Minibinder designs against a MoaD/ThiS family protein

The starting design is a 65-residue minibinder that lays two helices across strands and loops of its target, a MoaD/ThiS family protein from an Acidobacteriota bacterium.

Target sequence: MAARARIGAGIMISVRLPEPLRNGRPEVITMTAATLGEVIENLGIEDERDELYNFAVNGDLIVHGEKNVQLKSGDEIEIVVAFSGG

Starting design: PKKKEEVRERFRRNLRRVKKEPPGPRRKRLAVVAYHLYVRRAEENGVSISDDDELYRAGIFIMQQ

Here is the predicted structure of the unmutated complex.
């Protein structure tokens, strides 16, 4: 039986918002989220707009499985808008 | 010089991820995103990318495929 350290409350991460999502907020905000899927839900962007928003975690572009990416305290999420043809 | 190479290597790593995608609109969009991240990291680290046509051309090539 493995000993288990108690995990502290709230994983605090930062999110750099693209201009369309800022709505008067600063470019970088903080929030509590354990997965990238929770970030998406917290921002209200789980709609069909996932073609519009792209995600990087600590500079690493997320190509697949965005909603299941596990986060750690201090992670830096970056949301990028890109249009093909643009 | 060390910051410049770190910024370049991160871009190369992201491009490798993008290149694994099938050719098409999605790969092109992801290449644009990877390039955007590269430009942003370069700006944050005071690294000029105008002197580095190799990586710029690599990004453009993928965006056009």
């Amino acid at each position: 039986m493995a000993a288990r350290a108690r995990i502290g409350a709230g994983i605090m991460i930062s999110v750099r918002l693209p201009e369309p999502l800022r709505n008067g907020r600063p470019e970088v905000i903080t929030m509590t989220a354990a997965t990238l899927g929770e970030v998406i839900e917290n921002l209200g962007i789980e709609d069909e707009r996932d073609e519009l928003y792209n995600f990087a975690v600590n500079g690493d572009l997320i190509v697949h499985g965005e909603k299941n990416v596990q986060l750690k305290s201090g992670d830096e999420i970056e949301i990028v808008v890109a249009f093909s043809g643009g | 010089p060390k910051k410049k190479e770190e910024v370049r290597e991160r871009f190369r790593r992201n491009l490798r991820r993008v290149k694994k995608e099938p050719p098409g609109p999605r790969r092109k969009r992801l290449a644009v995103v990877a390039y955007h991240l590269y430009v942003r990291r370069a700006e944050e680290n005071g690294v000029s990318i105008s002197d580095d046509d190799e990586l710029y051309r690599a990004g453009i090539f993928i965006m056009q495929q």

On binder helix 1, Arg10, Arg13 and Arg17 form salt bridges with target Asp60, while Asn14 hydrogen-bonds to the backbone on either side of it. Binder Glu21 and Arg26 meet the same target loop around Val63 and His64. On helix 2, Leu30, Val33 and Leu37 cover a largely nonpolar patch that includes target Ala56, Leu61 and Val80. Further along, binder Arg40 and Arg41 pair with target Glu78, and binder Glu44 with target Arg16.

All structures and outcomes here come from computation, not from an assay. Each design is built from and compared with the reference, the best design so far.

Upon R29Q, the complex is predicted to form about as readily as with the starting design. Binder Arg29 only grazes the target, whereas glutamine hydrogen-bonds to the backbone of target Glu51 and Ala82. Elsewhere, binder Leu37 loses contact with target Leu61, which may offset the gain. The edit is not kept.

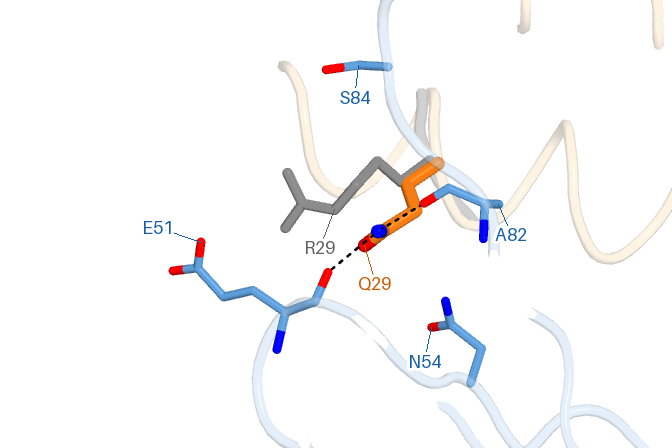
R29Q beside target Glu51, Asn54, Ala82 and Ser84, with the old side chain in gray, the new one in orange and target residues in blue. In every panel, a dashed line is a polar contact in that particular model; the text goes by what most predictions agree on, which may be fewer bonds.

If R10T/V33W/E44W is introduced, the computed verdict for binding is impairment. Binder Thr10 still touches target Gly59 but lacks arginine's bonds to target Asn58 and Asp60. Binder Trp33 spreads onto target Tyr53 and Ala82, and Trp44 replaces the salt bridge to target Arg16 with packing. The added bulk apparently fails to repay the lost polar pairings, though no single edit can be blamed.

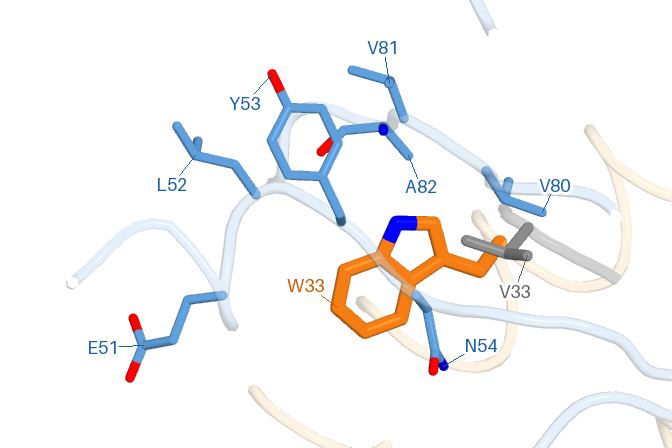
V33W among target Tyr53, Asn54, Val80 and Ala82.

R41Y in the binder is predicted to be on par with the reference. Tyrosine gives up the salt bridge to target Glu78 and finds no lasting partner, and binder Arg10 loses its bonds to target Asn58 and Asp60. Removing a positive charge from beside target Arg16 may compensate.

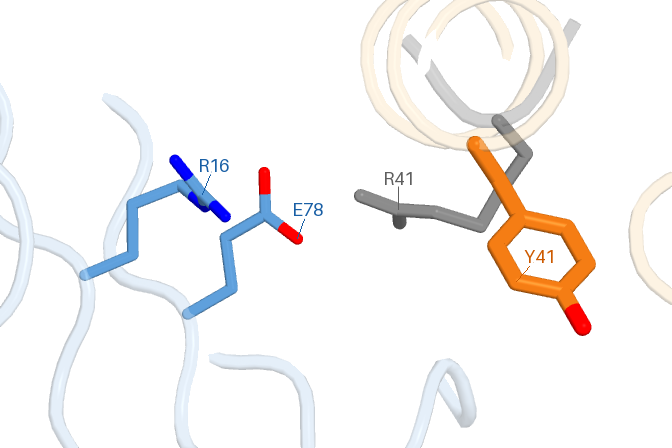
R41Y with target Arg16 and Glu78.

With R41M applied, modelled binding is maintained. Methionine also drops the salt bridge and merely brushes target Gly59, while binder His36 gains a hydrogen bond to target Glu78. Both replacements suggest that the charge at position 41 is dispensable, perhaps because binder Arg40 already pairs with that glutamate.

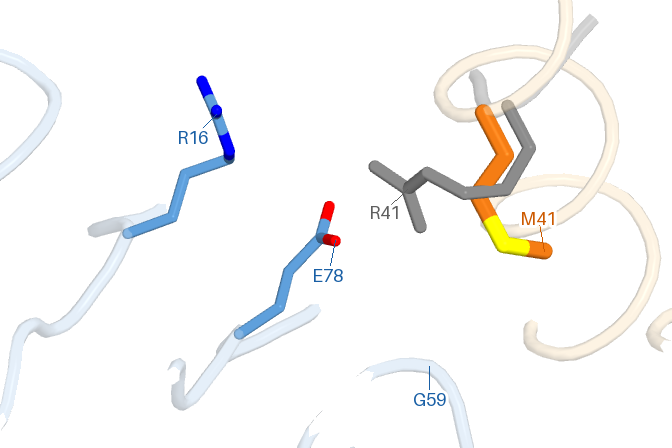
R41M with target Arg16, Gly59 and Glu78.

The prediction for H36P is a large setback. Binder His36 makes only glancing contact with target Val80, so little is lost directly. Proline, however, lacks the backbone NH that a helix needs, and probably distorts helix 2. Consistent with that, binder Val33 leaves target Leu61 and binder Arg40 loses its salt bridge to target Glu78.

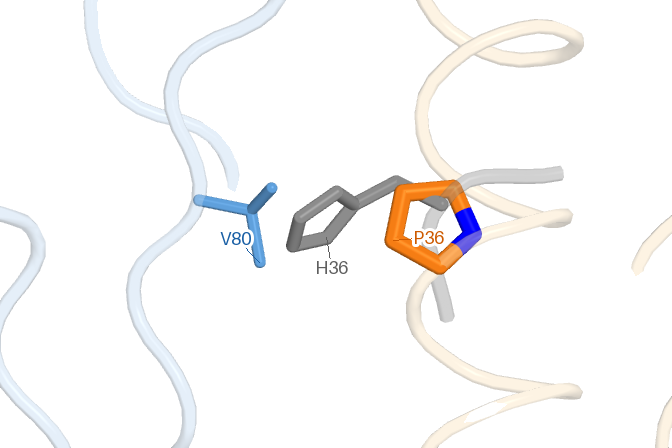
H36P near target Val80.

Carrying R10Y/R29I/A34P, the binder is severely impaired in predicted binding relative to the reference. Tyrosine abandons binder Arg10's contacts with target Asn58, Gly59 and Asp60. Isoleucine rests against target Glu51 and proline against target Leu61, both previously faint contacts. A proline within helix 2 is again a plausible cause, but this design does not separate the edits.

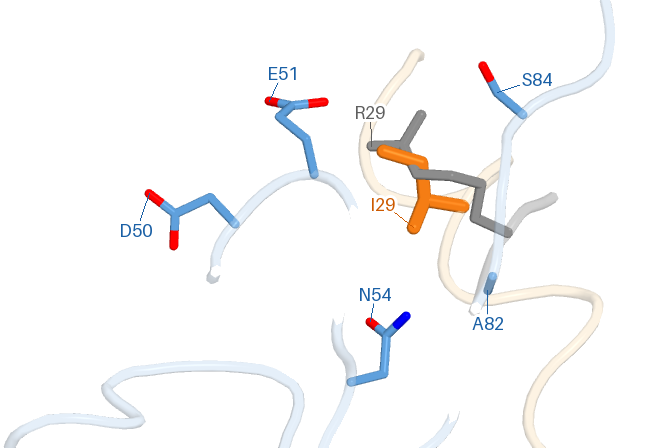
R29I with target Glu51, Asn54, Ala82 and Ser84.

Upon R17K/R29Q/E44R, the modelled complex forms about as readily as before. Binder Lys17 trades the salt bridge with target Asp60 for a hydrogen bond to the backbone of target Leu61, and Gln29 bonds to the backbone of target Glu51. Binder Arg44 puts a like charge next to target Arg16 but gains a salt bridge to target Glu78. These exchanges seem to cancel, and the starting design remains the reference.

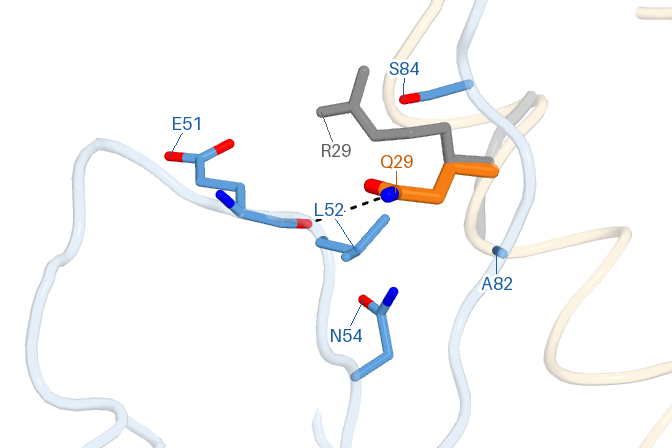
R29Q with target Glu51, Leu52, Asn54, Ala82 and Ser84.

If L37N is introduced, the predicted verdict for binding is severe impairment. Binder Leu37 sits in the middle of the interface against target Ala56, Leu61 and Glu78. With asparagine, the binder cannot be placed reliably on the target, so there are no new contacts to read. A polar amide is costly to bury without hydrogen-bond partners, and this site probably needs a nonpolar side chain.

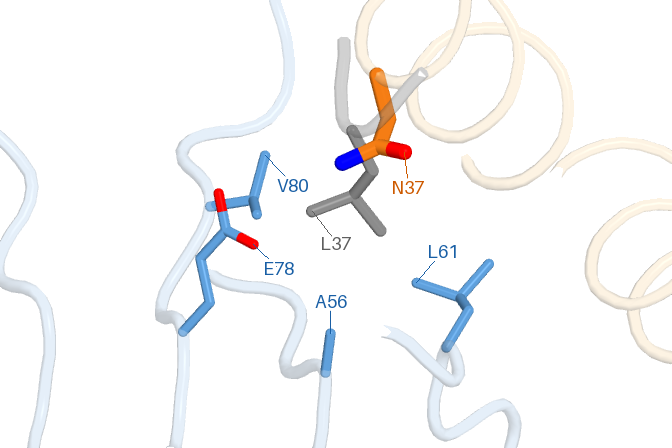
L37N with target Ala56, Leu61, Glu78 and Val80.

V33M is expected to give a far poorer binder than the reference. Methionine retains valine's contacts with target Asn54, Leu61 and Val80 and adds target Phe55 and Ala56, so the contacts alone do not explain the drop. Tryptophan here also touches more of the target in a poorer design, which suggests that the space suits a compact side chain.

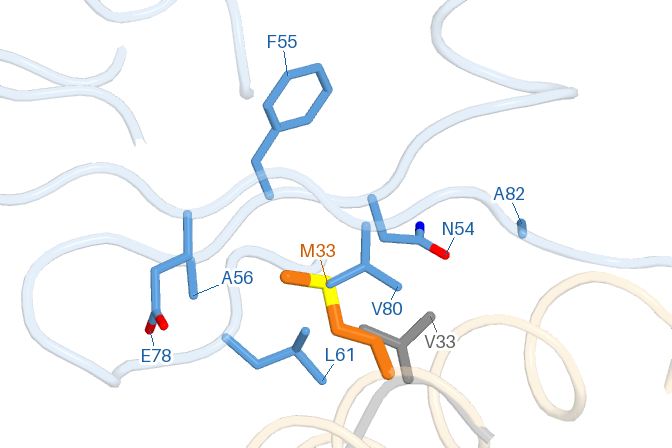
V33M among target Asn54, Phe55, Ala56, Leu61 and Val80.

With R40L applied, predicted binding is reduced. Leucine still lies against target Arg16 and removes the like-charge pairing there, but it cannot form the salt bridge to target Glu78. Since binder Arg41 can be replaced without evident cost, Arg40 appears to be that glutamate's more important partner.

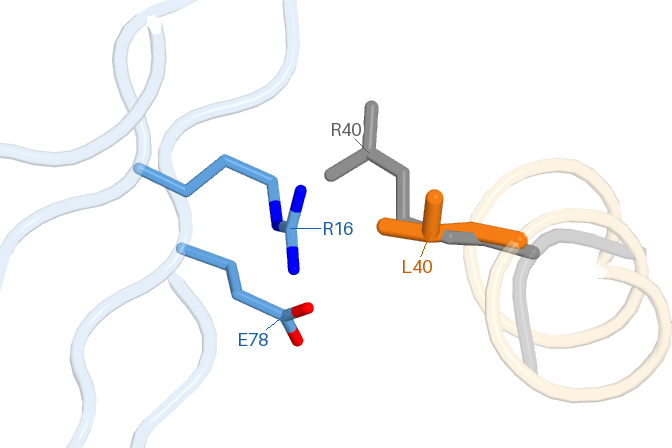
R40L with target Arg16 and Glu78.

For R13F/E21N/R26E, the computed result is a setback. Binder Phe13 loses the salt bridge to target Asp60, the shorter Asn21 no longer reaches target His64, and Glu26 loses the hydrogen bond to the backbone of target Val63. Each edit removes a polar link to the same target loop, so the loss may be shared among them.

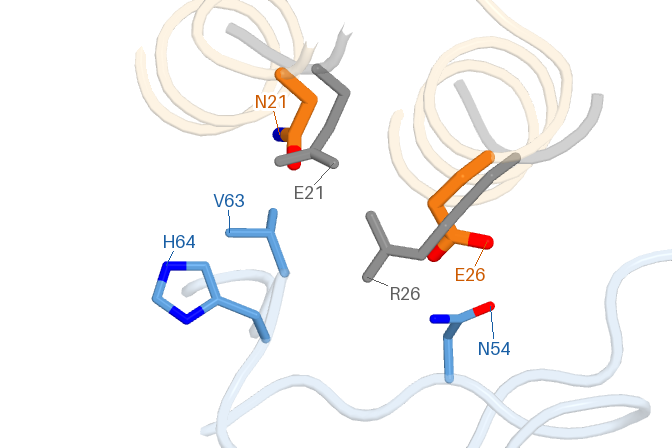
E21N/R26E with target Asn54, Val63 and His64.

Carrying R10Q/R17K/H36T, the binder is improved in predicted binding over the reference. Binder Gln10 preserves the contacts with target Asn58 and Gly59 and holds target Asp60 by a hydrogen bond in place of a salt bridge. Binder Lys17 leaves that aspartate to bond with the backbone of target Leu61 and lean on target Val63, while Thr36 settles against target Val80. A closer fit may outweigh the lost charge pairs, but no edit is tested alone. All three are carried forward in the new reference.

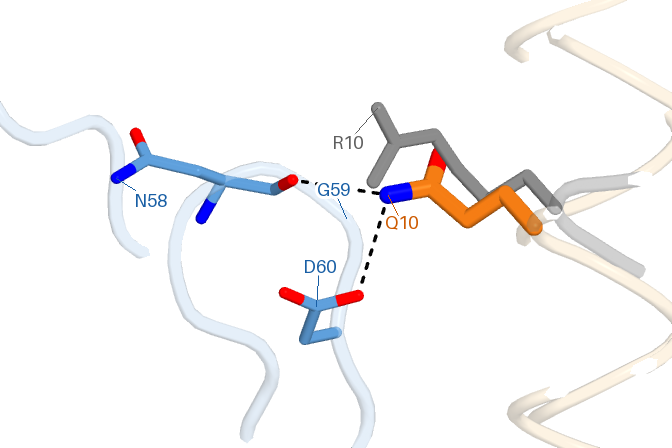
R10Q with target Asn58, Gly59 and Asp60.

Upon N14S/K17E/R29K, the complex is expected to form less readily. Binder Ser14 lacks asparagine's hydrogen bonds to the backbone of target Gly59 and Leu61. Binder Glu17 loses lysine's bond to target Leu61 and brings negative charge toward an acidic loop. Binder Lys29 keeps much of what Arg29 does in this reference, including a hydrogen bond to target Asn54, so the helix 1 edits are the likelier cause.

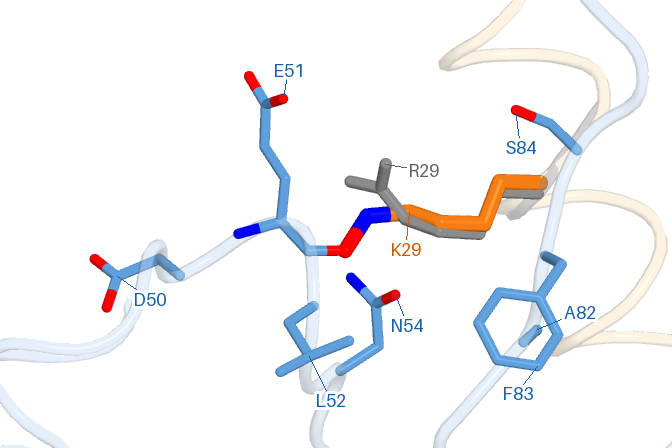
R29K with target Asp50, Glu51, Asn54, Ala82 and Ser84.

If R29Q is introduced into this reference, the verdict for modelled binding is no real change. Here binder Arg29 hydrogen-bonds to target Asn54 and the backbone of target Asp50, and lies against target Ala82 and Ser84. Glutamine retains only the alanine contact, while binder Arg26 switches its hydrogen bond from target Val63 to Asn54. The extra contacts of Arg29 seem to add little.

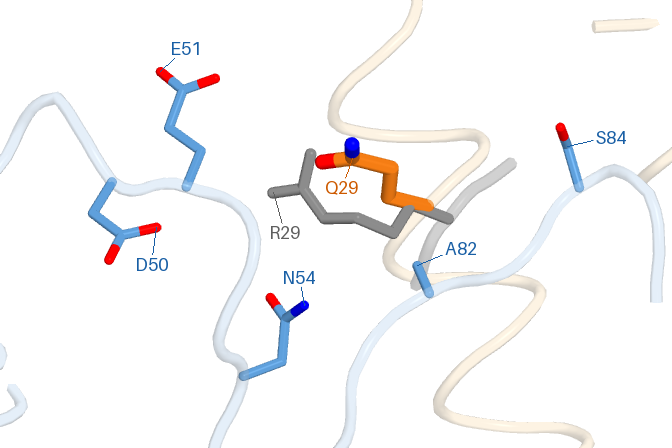
R29Q with target Asp50, Glu51, Asn54, Ala82 and Ser84.

Y38W in the binder is computed to be level with the reference. Neither tyrosine nor tryptophan has a persistent contact with the target, so this helix 2 position seems to accept a larger ring without disturbing the interface. The edit is not kept.

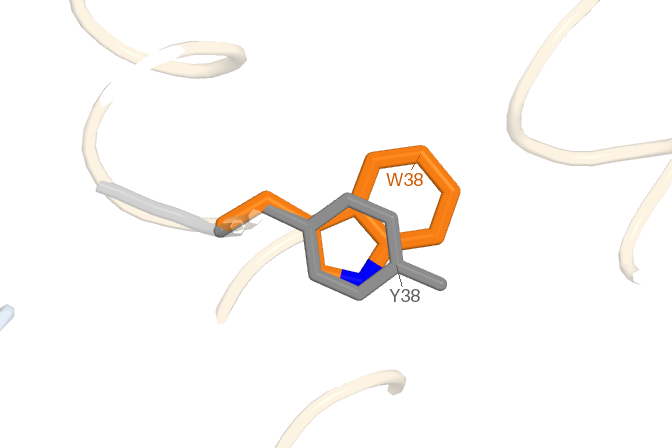
Y38W, with no target residue close enough to be drawn.

With R29K applied, binding is predicted to be maintained. Lysine bonds to the backbone of target Glu51 and touches target Ala82, giving up arginine's links to target Asp50, Asn54 and Ser84. Its neutrality alone supports the inference that N14S, K17E or both account for the earlier loss. Arg29 stays in the reference.

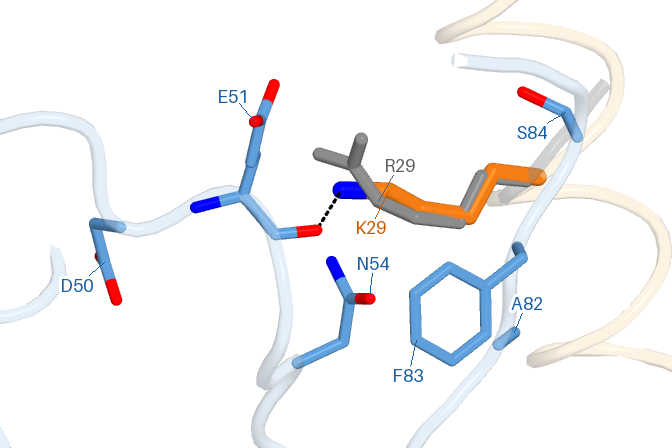
R29K beside target Asp50, Glu51, Asn54, Ala82 and Ser84.

The prediction for G59V is an improvement. This glycine is the binder's own, in helix 3, and neither it nor the valine makes a sustained contact with the target, so contacts do not explain the gain. Replacing a flexible glycine may steady the helix or improve packing within the binder. The edit is kept.

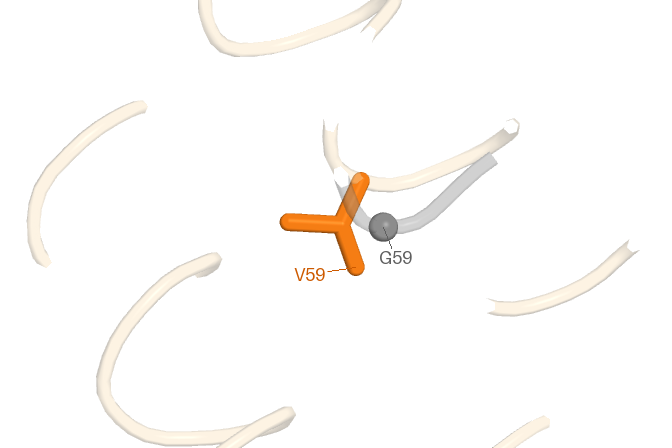
G59V in the binder, with no target residue close enough to be drawn.

The best design overall carries R10Q/R17K/H36T/G59V. It is predicted to bind better than the starting design, and its interface is modelled with confidence.

Final design: PKKKEEVREQFRRNLRKVKKEPPGPRRKRLAVVAYTLYVRRAEENGVSISDDDELYRAVIFIMQQ

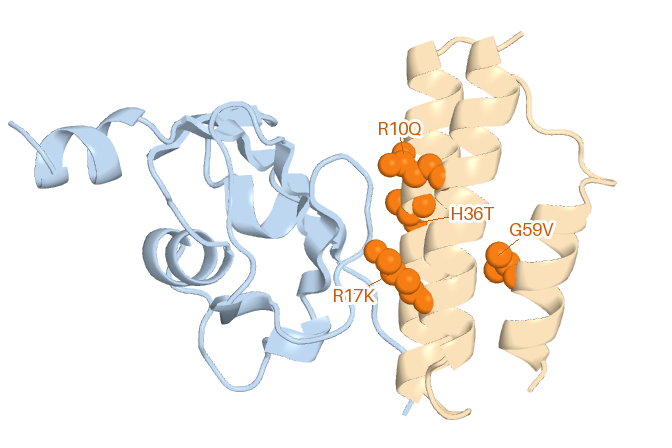
The whole final complex, with the target in pale blue, the binder in pale orange and the side chains that differ from the start as orange spheres.

Against this target, the predictions favor an unbroken helix 2 with a closely fitted nonpolar face over target Ala56, Leu61 and Val80. That means leucine at binder position 37 and a compact valine at 33, flanked in the best design by Leu30 and Thr36. Beside this patch, they favor arginine at binder position 40 to pair with target Glu78.

Along the target loop from Asn58 to His64, they favor polar side chains that reach its backbone, as binder Gln10, Asn14, Lys17 and Arg26 do, with Arg13 facing target Asp60 and Glu21 facing target His64. The evidence for these positions comes only from combined edits. Binder positions 29, 38 and 41 tolerate the single replacements tried, and valine is preferred to glycine at binder position 59, away from the interface. The changes to avoid are proline in helix 2, a polar residue at 37, a longer side chain at 33, loss of the charge at 40, and sets of edits that strip polar contacts from the target loop.